# A minibinder against 8-oxo-dGTP diphosphatase

Our starting design was a helical minibinder of 93 residues, which laid its second and third helices across the strands and a neighbouring loop of its target, the 8-oxo-dGTP diphosphatase from Ignavibacteriota. None of these binders was made or tested; the structures and the effects on binding were all computed.

The target sequence: MFGAGIILLNKENQILLLLRDDKTDIPFPNMWDIPGGKVEQNEDPESTVRREMMEELGIDDLGDLDLFKIHKSENLSDYIFWKRIDLNPYEIELKEGQKIEYFDLSRIRSTKLAFNYNTVLEEFFLMLSENE

The starting binder: LLAEFLKYARDNEGEFFWAMVMSNLRILRNQLKSPRFVELMEDIFDVLIDLAESEGDKKSAEMLKMIKKQAKQNPEKFKEELKKAFAEAEAAQ

The predicted pose of the binder on its target:
């Protein structure tokens, strides 16, 4: 099983997270998540991210994406892409989920994220500090 | 060895496996200058090996394991093989 998600990093080194719907029939309801989803038939991981960005945020012009890592858990290989881009949450019409907000590393460390993305995002910020 | 695998996979595998192979190699080509290239290469080949094994394709899995080993031993040679594979694929389109 394959998933794909994206770390959207602004110039202040904050990442854009999406608050999942508060529904009892979905995994990790009412928890913060990175944009993304399941890789569908006839899709590859990059196409998945592009499709999900349009479906969730209405964004279709991301340009080139970098791969941060492939995060493996039990039965899922999750492709984590990233892009430095300055998005204005107030200009985005959220189409899925409750809301979007920028998180810095401190807030990530103090917030339980969906799918335990805390570990992935802490690793991402370590990579940034080593390369900047 | 990469060219041999790609010819084999194109001729013998289903569309999903082939699409995953090409997508993952395209991602890796975009990382040629990354100081993390070898780390990302290993992630990518581990995914492709696991996929081949889950489909019962022992030959693809064995070839991918050999390519991964050679790419880890000589990343610069592998990078050149990767560039060549995409140059040929783009010319064929």
């Amino acid at each position: 099983m394959f998933g794909a998600g994206i770390i959207l990093l602004n110039k202040e080194n904050q990442i854009l997270l999406l608050l999942r719907d508060d529904k009892t029939d979905i995994p990790f309801p009412n928890m913060w998540d990175i944009p993304g989803g399941k890789v569908e038939q006839n899709e590859d991981p990059e196409s998945t991210v592009r499709r999900e960005m349009m479906e969730e945020l209405g964004i279709d012009d991301l340009g080139d994406l970098d791969l941060f890592k492939i995060h493996k858990s039990e039965n899922l290989s999750d492709y984590i892409f990233w892009k430095r881009i300055d998005l204005n949450p107030y200009e985005i019409e959220l189409k899925e989920g409750q809301k979007i907000e920028y998180f810095d590393l401190s807030r990530i460390r103090s917030t339980k994220l969906a799918f335990n993305y805390n570990t992935v995002l802490e690793e991402f910020f370590l990579m940034l500090s080593e390369n900047e | 060895l990469l060219a041999e695998f790609l010819k084999y996979a194109r001729d013998n595998e289903g569309e999903f496996f082939w699409a995953m192979v090409m997508s993952n190699l395209r991602i890796l080509r975009n990382q040629l200058k990354s100081p993390r290239f070898v780390e990302l290469m290993e992630d990518i080949f581990d995914v492709l090996i696991d996929l081949a094994e889950s489909e019962g394709d022992k030959k693809s899995a064995e070839m991918l394991k050999m390519i991964k080993k050679q790419a880890k031993q000589n990343p610069e040679k592998f990078k050149e093989e990767l560039k060549k594979a995409f140059a040929e694929a783009e010319a064929a389109q």

On the binder's second helix, F16 and M20 rested against target F2, with M20 also reaching P45 and Y79. Binder N24 hydrogen-bonded to that tyrosine, and I27 lay among target L67, Y79 and F81. From the following loop, binder R36 bonded to the backbone of target F68. The third helix brought L40 and I44 to target L67, V47 and L51 to target F2, and D50 to target K72.

We will compare each design with its parent, the best design up to that point.

## The target's acidic loop and the helices behind the interface

One change was made to the binder, S23->M, and the predicted outcome for binding was a decline. The second-helix serine had rested against target D44, and methionine reached E43 as well. A long, greasy side chain was probably a poor partner for this acidic loop, and the parent stayed.

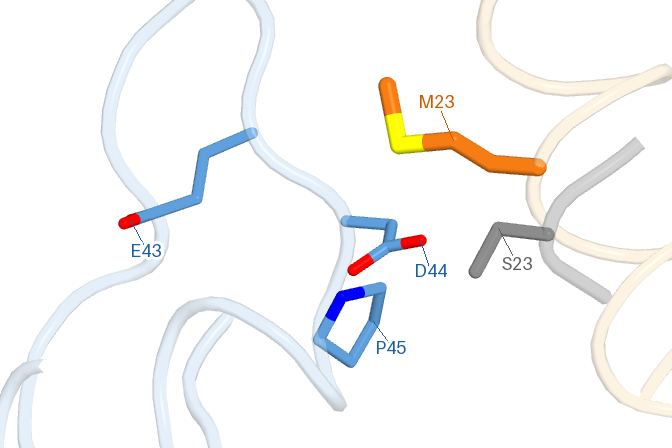
S23->M beside target E43, D44 and P45, with the old side chain in gray, the new one in orange and target residues in blue. Throughout, dashed lines are the polar contacts of just the one model drawn; only those that persist from model to model count as bonds in the text.

The F86->L variant outperformed the parent in predicted binding. Neither residue, back on the binder's fifth helix, made steady contact with the target, so the contacts did not explain the gain. Leucine may have suited the binder's own packing. This design became the parent.

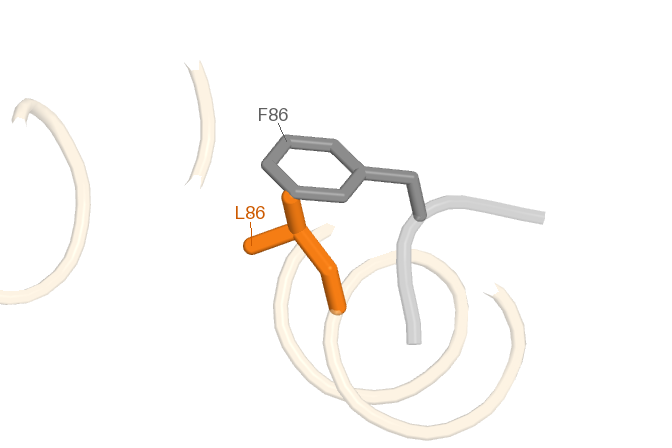
F86->L, with no target residue close enough to draw.

With A3->E, binding was expected to stay level with the parent. This first-helix position stood clear of the target before and after. Binder M20 picked up a contact with target P45, without evident benefit, and the substitution was not kept.

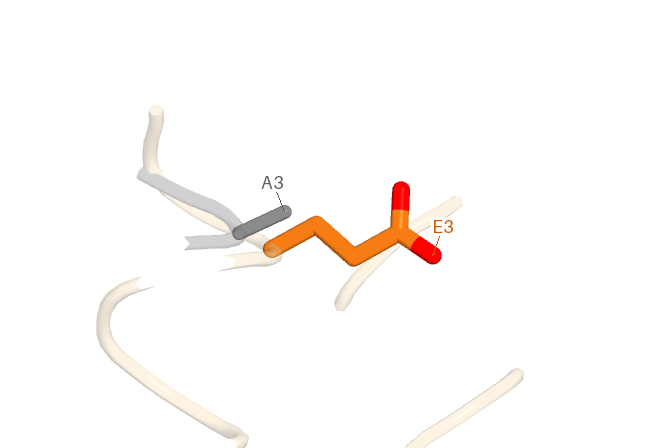
A3->E, with no target residue within drawing range.

## The charged edges at target K72 and D44

Carrying D50->Q, the binder was predicted to bind like the parent. The third-helix aspartate had formed a salt bridge with target K72, whereas glutamine only grazed K72 and S77. Elsewhere, binder M20 gained contact with target P45, and binder L51 with target F2. Either the bridge was worth little or these contacts made up for it. The parent was unchanged.

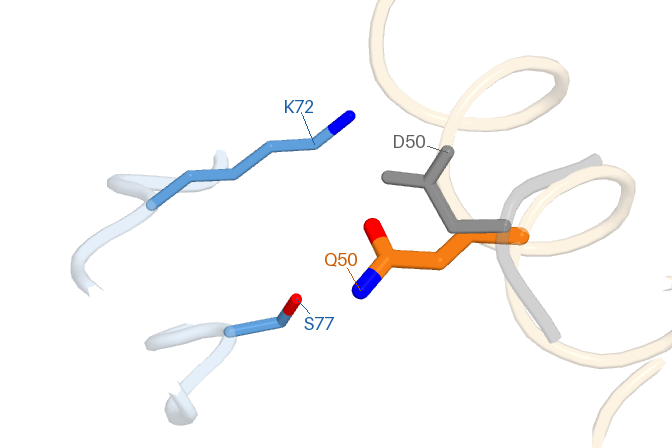
D50->Q beside target K72 and S77.

With S23->G adopted, the modelled binder held the target more tightly. Glycine hardly met target D44, where serine had rested, but other binder residues engaged: E15 hydrogen-bonded to target N42, M20 met target P45, and I27 met target E46. Binder D43 lost its bond to the backbone of target I70. Recall that methionine here had fared worse than serine; having no side chain perhaps let the helix settle better against the loop. This design became the parent.

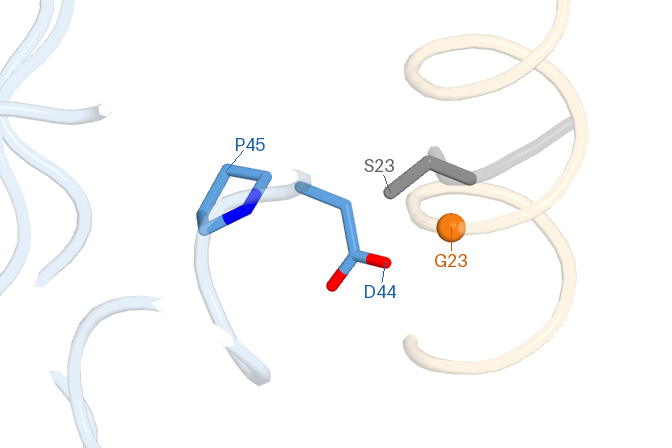
S23->G beside target D44 and P45.

With D46->R, computed binding came out about equal to the parent's. The aspartate, on the third helix, had only brushed target K72, and arginine put a positive charge near that lysine. Flexible side chains at a watery edge can move apart, which may have softened the repulsion. Aspartate stayed.

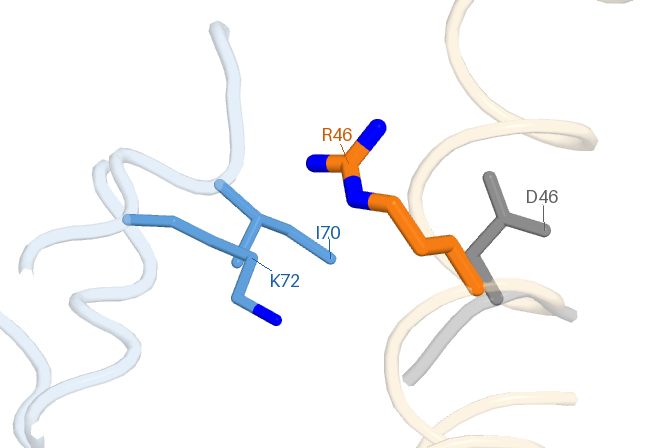
D46->R beside target I70 and K72.

## From the target's loop to the strand around L67

The substitutions A19->I/Q31->M/D43->S were made together, and the predicted outcome was an improvement. On the second helix, alanine had scarcely reached target N42 and D44, while isoleucine lay along N42, E43 and D44. Methionine kept glutamine's contact with target D66 but gave up its hydrogen bond. On the third helix, serine largely withdrew from target I70. Binder E15 lost its bond to target N42, and binder I27 its contact with target E46.

Fuller coverage of the loop was one plausible reason for the gain, but no single substitution could take the credit. All three passed into the new parent.

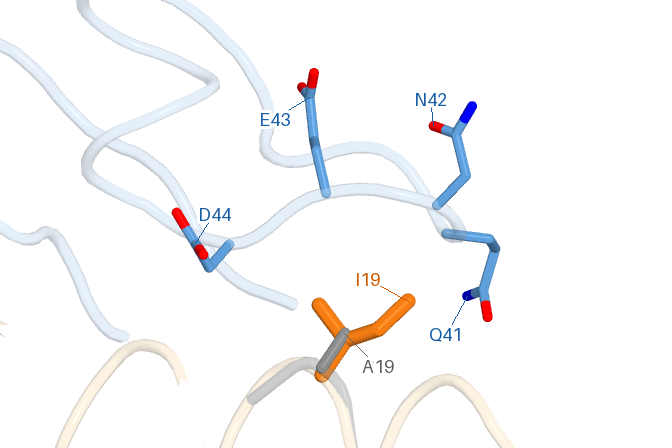
A19->I beside target Q41, N42, E43 and D44.

The M31->I/R36->M/L40->F variant underperformed the parent in predicted binding. Isoleucine left target D66 and only skimmed L67. Arginine had bonded to the backbone of target F68 and leaned on F68 and M127; methionine kept none of this. Phenylalanine added target F68 to leucine's contact with L67, but binder M20 lost target Y79 and binder I44 lost target L67. The missing arginine was a reasonable suspect, though it was never changed alone. The design was set aside.

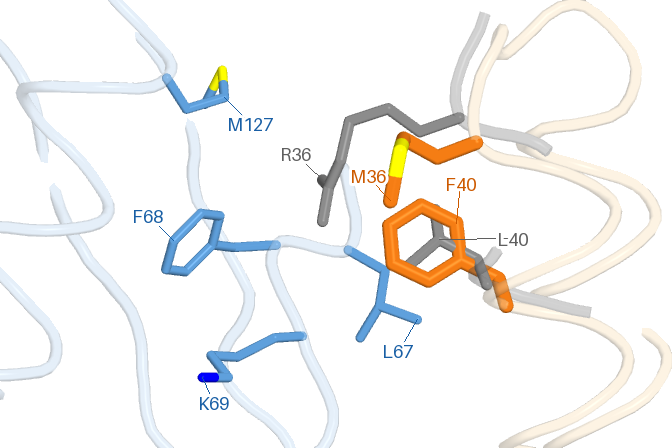
L40->F and R36->M beside target L67, F68, K69 and M127.

## The binder's first helix and the target's strands

With F5->I, binding was expected to fall far below the parent's. Neither residue, on the first helix, touched the target steadily, yet the interface shifted. Binder R26 gained a salt bridge with target D44, binder E39 came near the like-charged target E123, and binder M31 left target D66. The aromatic ring may have braced the fold that positioned the binding helices, and it was retained.

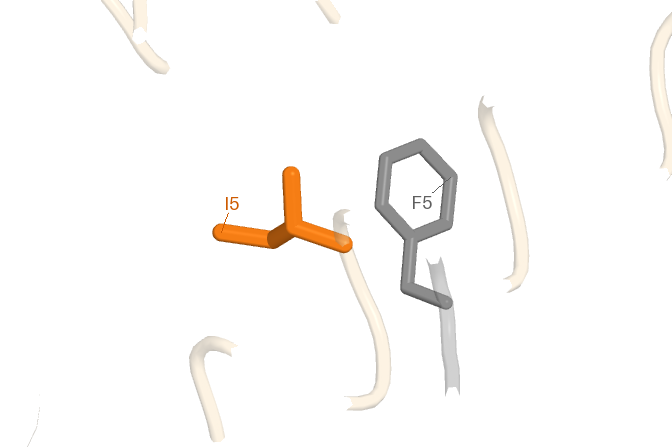
F5->I, with no target residue near enough to show.

Had N24->I been adopted, the target would have been held far more weakly, by prediction. Isoleucine still touched target Y79 from the second helix but could not supply asparagine's hydrogen bond. Binder M20 and I27 both lost Y79 too, and binder I19 lost target D44. A branched, nonpolar side chain here seemed to unsettle the whole neighbourhood.

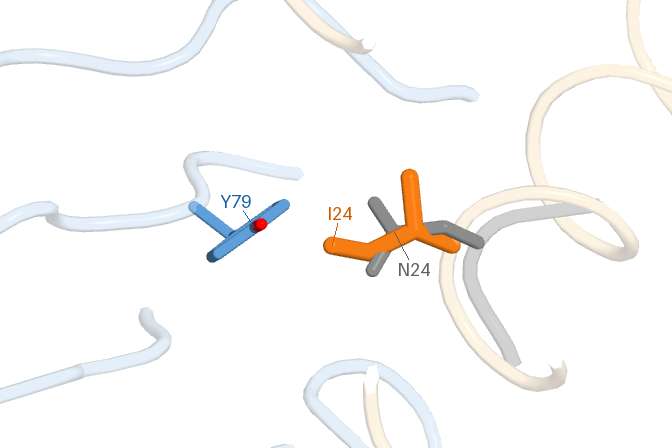
N24->I beside target Y79.

With D50->L, predicted binding came out about the same as the parent's. Leucine gave up the salt bridge and only just reached target K72. Since glutamine had been tolerated as well, this charge pair probably contributed little. The parent kept its aspartate.

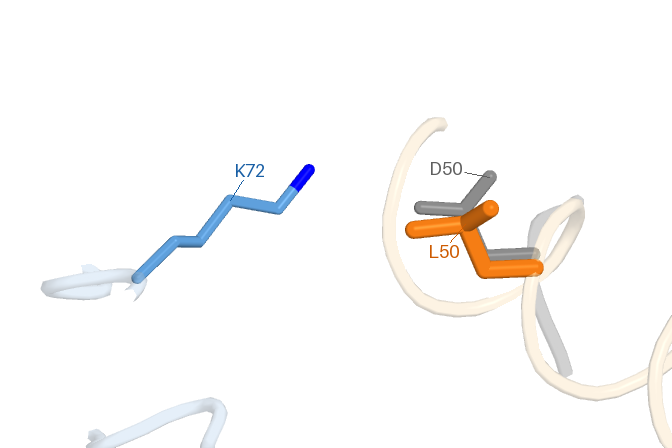
D50->L beside target K72.

## The patch of target L67, Y79 and F81

The binder next received I27->F/R36->H/L40->Q, and the predicted outcome was a steep decline. In the parent, I27 had met target L67, Y79 and F81, R36 had held target F68, and L40 had covered target L67. The variant could not be placed reliably on the target, so we had no new contacts to read. Crowding by the ring, histidine's shorter reach or a polar group against L67 could each have contributed. The design was dropped.

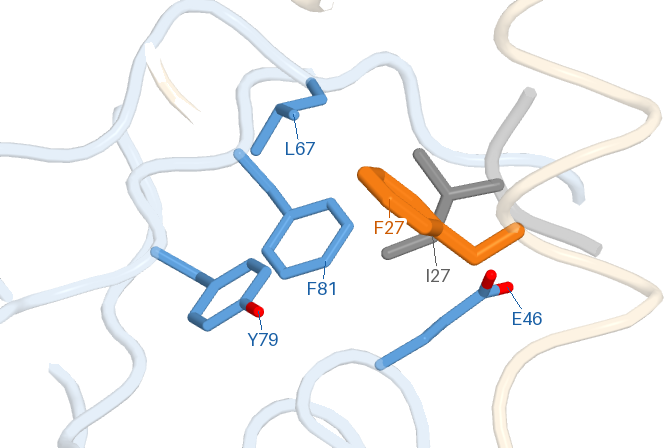
I27->F beside target E46, L67, Y79 and F81.

The I27->A variant paralleled the parent in predicted binding. Alanine gave up target L67 and Y79 and kept only a glancing touch on F81. However well placed isoleucine looked, its bulk was apparently dispensable. With no gain, the parent stayed.

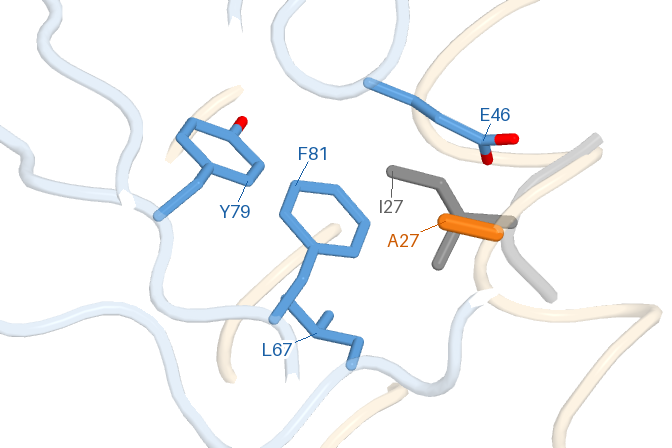
I27->A beside target E46, L67, Y79 and F81.

Once N24->H was introduced, binding was expected to decrease relative to the parent. Histidine preserved a hydrogen bond to target Y79 and added contact with P45, but binder M20 and I27 again lost the tyrosine. The decline was milder than with isoleucine, suggesting that both the bond and a compact shape mattered. Asparagine stayed.

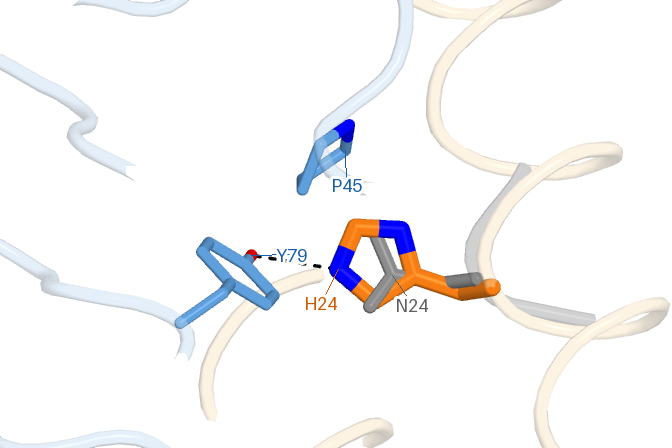
N24->H beside target P45 and Y79.

Carrying N24->M/I27->F/V47->M, the binder was predicted to bind far worse than the parent. Larger side chains replaced the asparagine bonded to target Y79, the isoleucine beside it, and the third-helix valine on target F2 and I70. No trustworthy arrangement of the complex emerged. The result fitted the earlier losses at binder position 24, although the blame could not be divided, and nothing was carried forward.

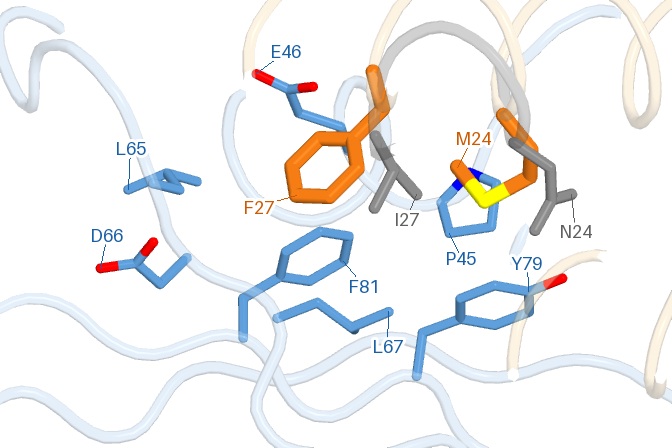
I27->F and N24->M beside target P45, E46, L65, D66, L67, Y79 and F81.

## The rim at target N42, I70 and D66

With I19->K in place, the modelled binder held the target about as tightly as the parent did. Lysine kept contact with target N42 and E43, lost D44, and formed no salt bridge despite the nearby acids. Its hydrocarbon stem may simply have stood in for isoleucine, which was retained.

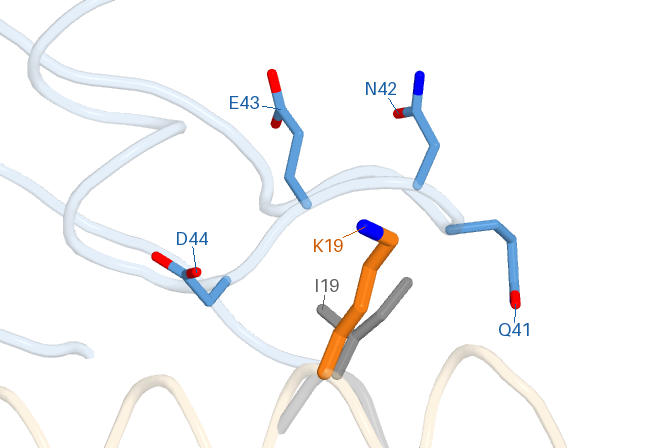
I19->K beside target Q41, N42, E43 and D44.

With F16->Y/M20->Q/M31->Q, computed binding came out level with the parent's. Tyrosine met target F2 and Q41 as phenylalanine had. Binder Q20 stayed on target F2 but traded P45 and Y79 for a hydrogen bond to the E43 backbone, while binder Q31 touched target L67 as well as D66. Binder I27 gained target P45 and E46, and binder L51 lost target F2. Gains and losses may have cancelled, and the parent stood.

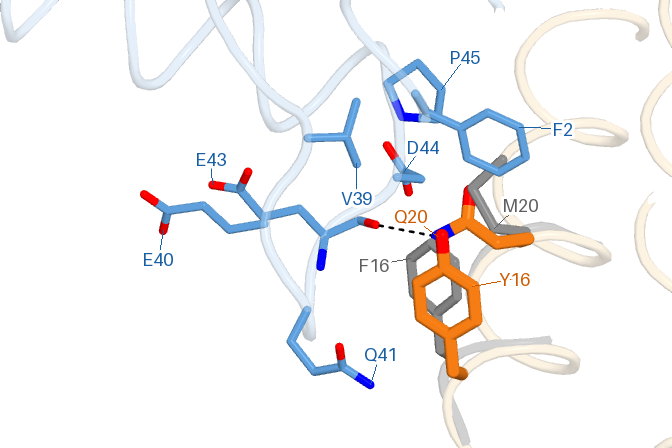
M20->Q and F16->Y beside target F2, V39, E40, Q41, E43, D44 and P45.

The substitution S43->T was made, and the predicted outcome was no change. Threonine, with its extra methyl group, rested on target I70, which serine had only brushed. That small contact seemed to buy little, and serine stayed.

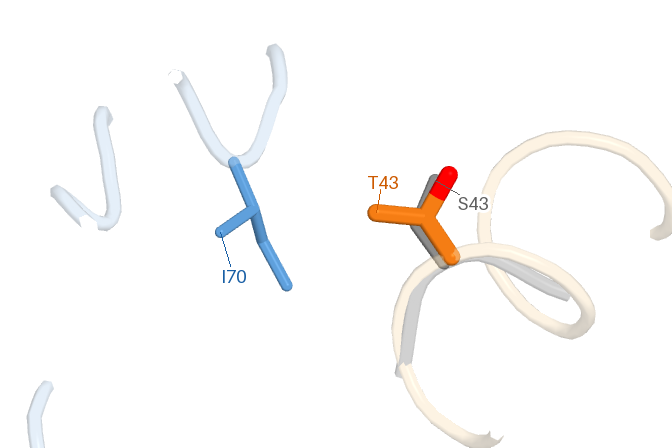
S43->T beside target I70.

The M31->L variant matched the parent in predicted binding. Methionine had lain against target D66, while leucine only skirted D66 and L67. A nonpolar contact with an aspartate was probably cheap to lose. The substitution was not kept.

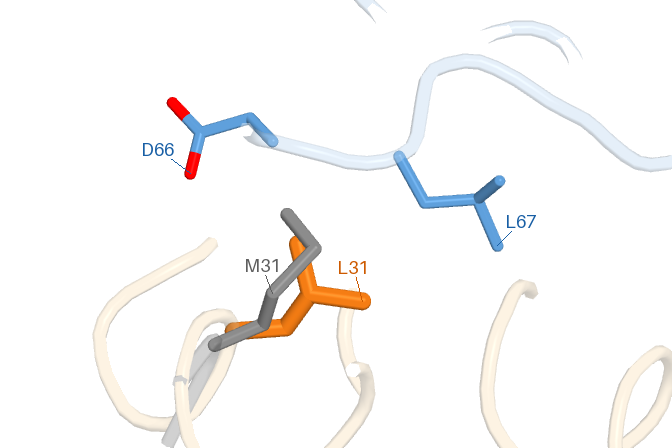
M31->L beside target D66 and L67.

## The interface as a whole

The best design overall carried A19->I/S23->G/Q31->M/D43->S/F86->L. It was predicted to bind far better than the start, and its interface was modelled with confidence.

Its sequence: LLAEFLKYARDNEGEFFWIMVMGNLRILRNMLKSPRFVELMESIFDVLIDLAESEGDKKSAEMLKMIKKQAKQNPEKFKEELKKALAEAEAAQ

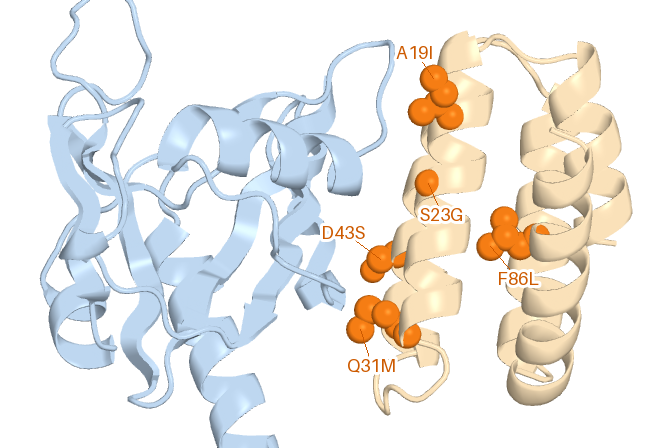
The whole final complex, with the target in pale blue, the binder in pale orange and the side chains that differ from the start as orange spheres.

So what did this target want? The predictions favored asparagine at binder position 24, bonding to target Y79 while leaving room for its neighbours, and glycine at position 23, facing the acidic loop. Around them, the best design set binder F16, M20, V47 and L51 on target F2, and binder I27, L40 and I44 on target L67, though few of these nonpolar residues were probed alone. Binder I19 covered the loop, where lysine served equally well. Binder N30 and R36 bonded to the target backbone at L65 and F68, and the designs that replaced R36, always alongside other substitutions, fared worse.

Away from the interface, the predictions favored phenylalanine at binder position 5 and leucine at 86. They were indifferent to the single substitutions tried at positions 3, 19, 31, 43, 46 and 50, and accepted alanine at 27. They argued against methionine at 23, a nonpolar or larger residue at 24, and isoleucine at 5. They also gave reason to be wary of phenylalanine at 27, which appeared only in combinations, each predicted to bind far more weakly.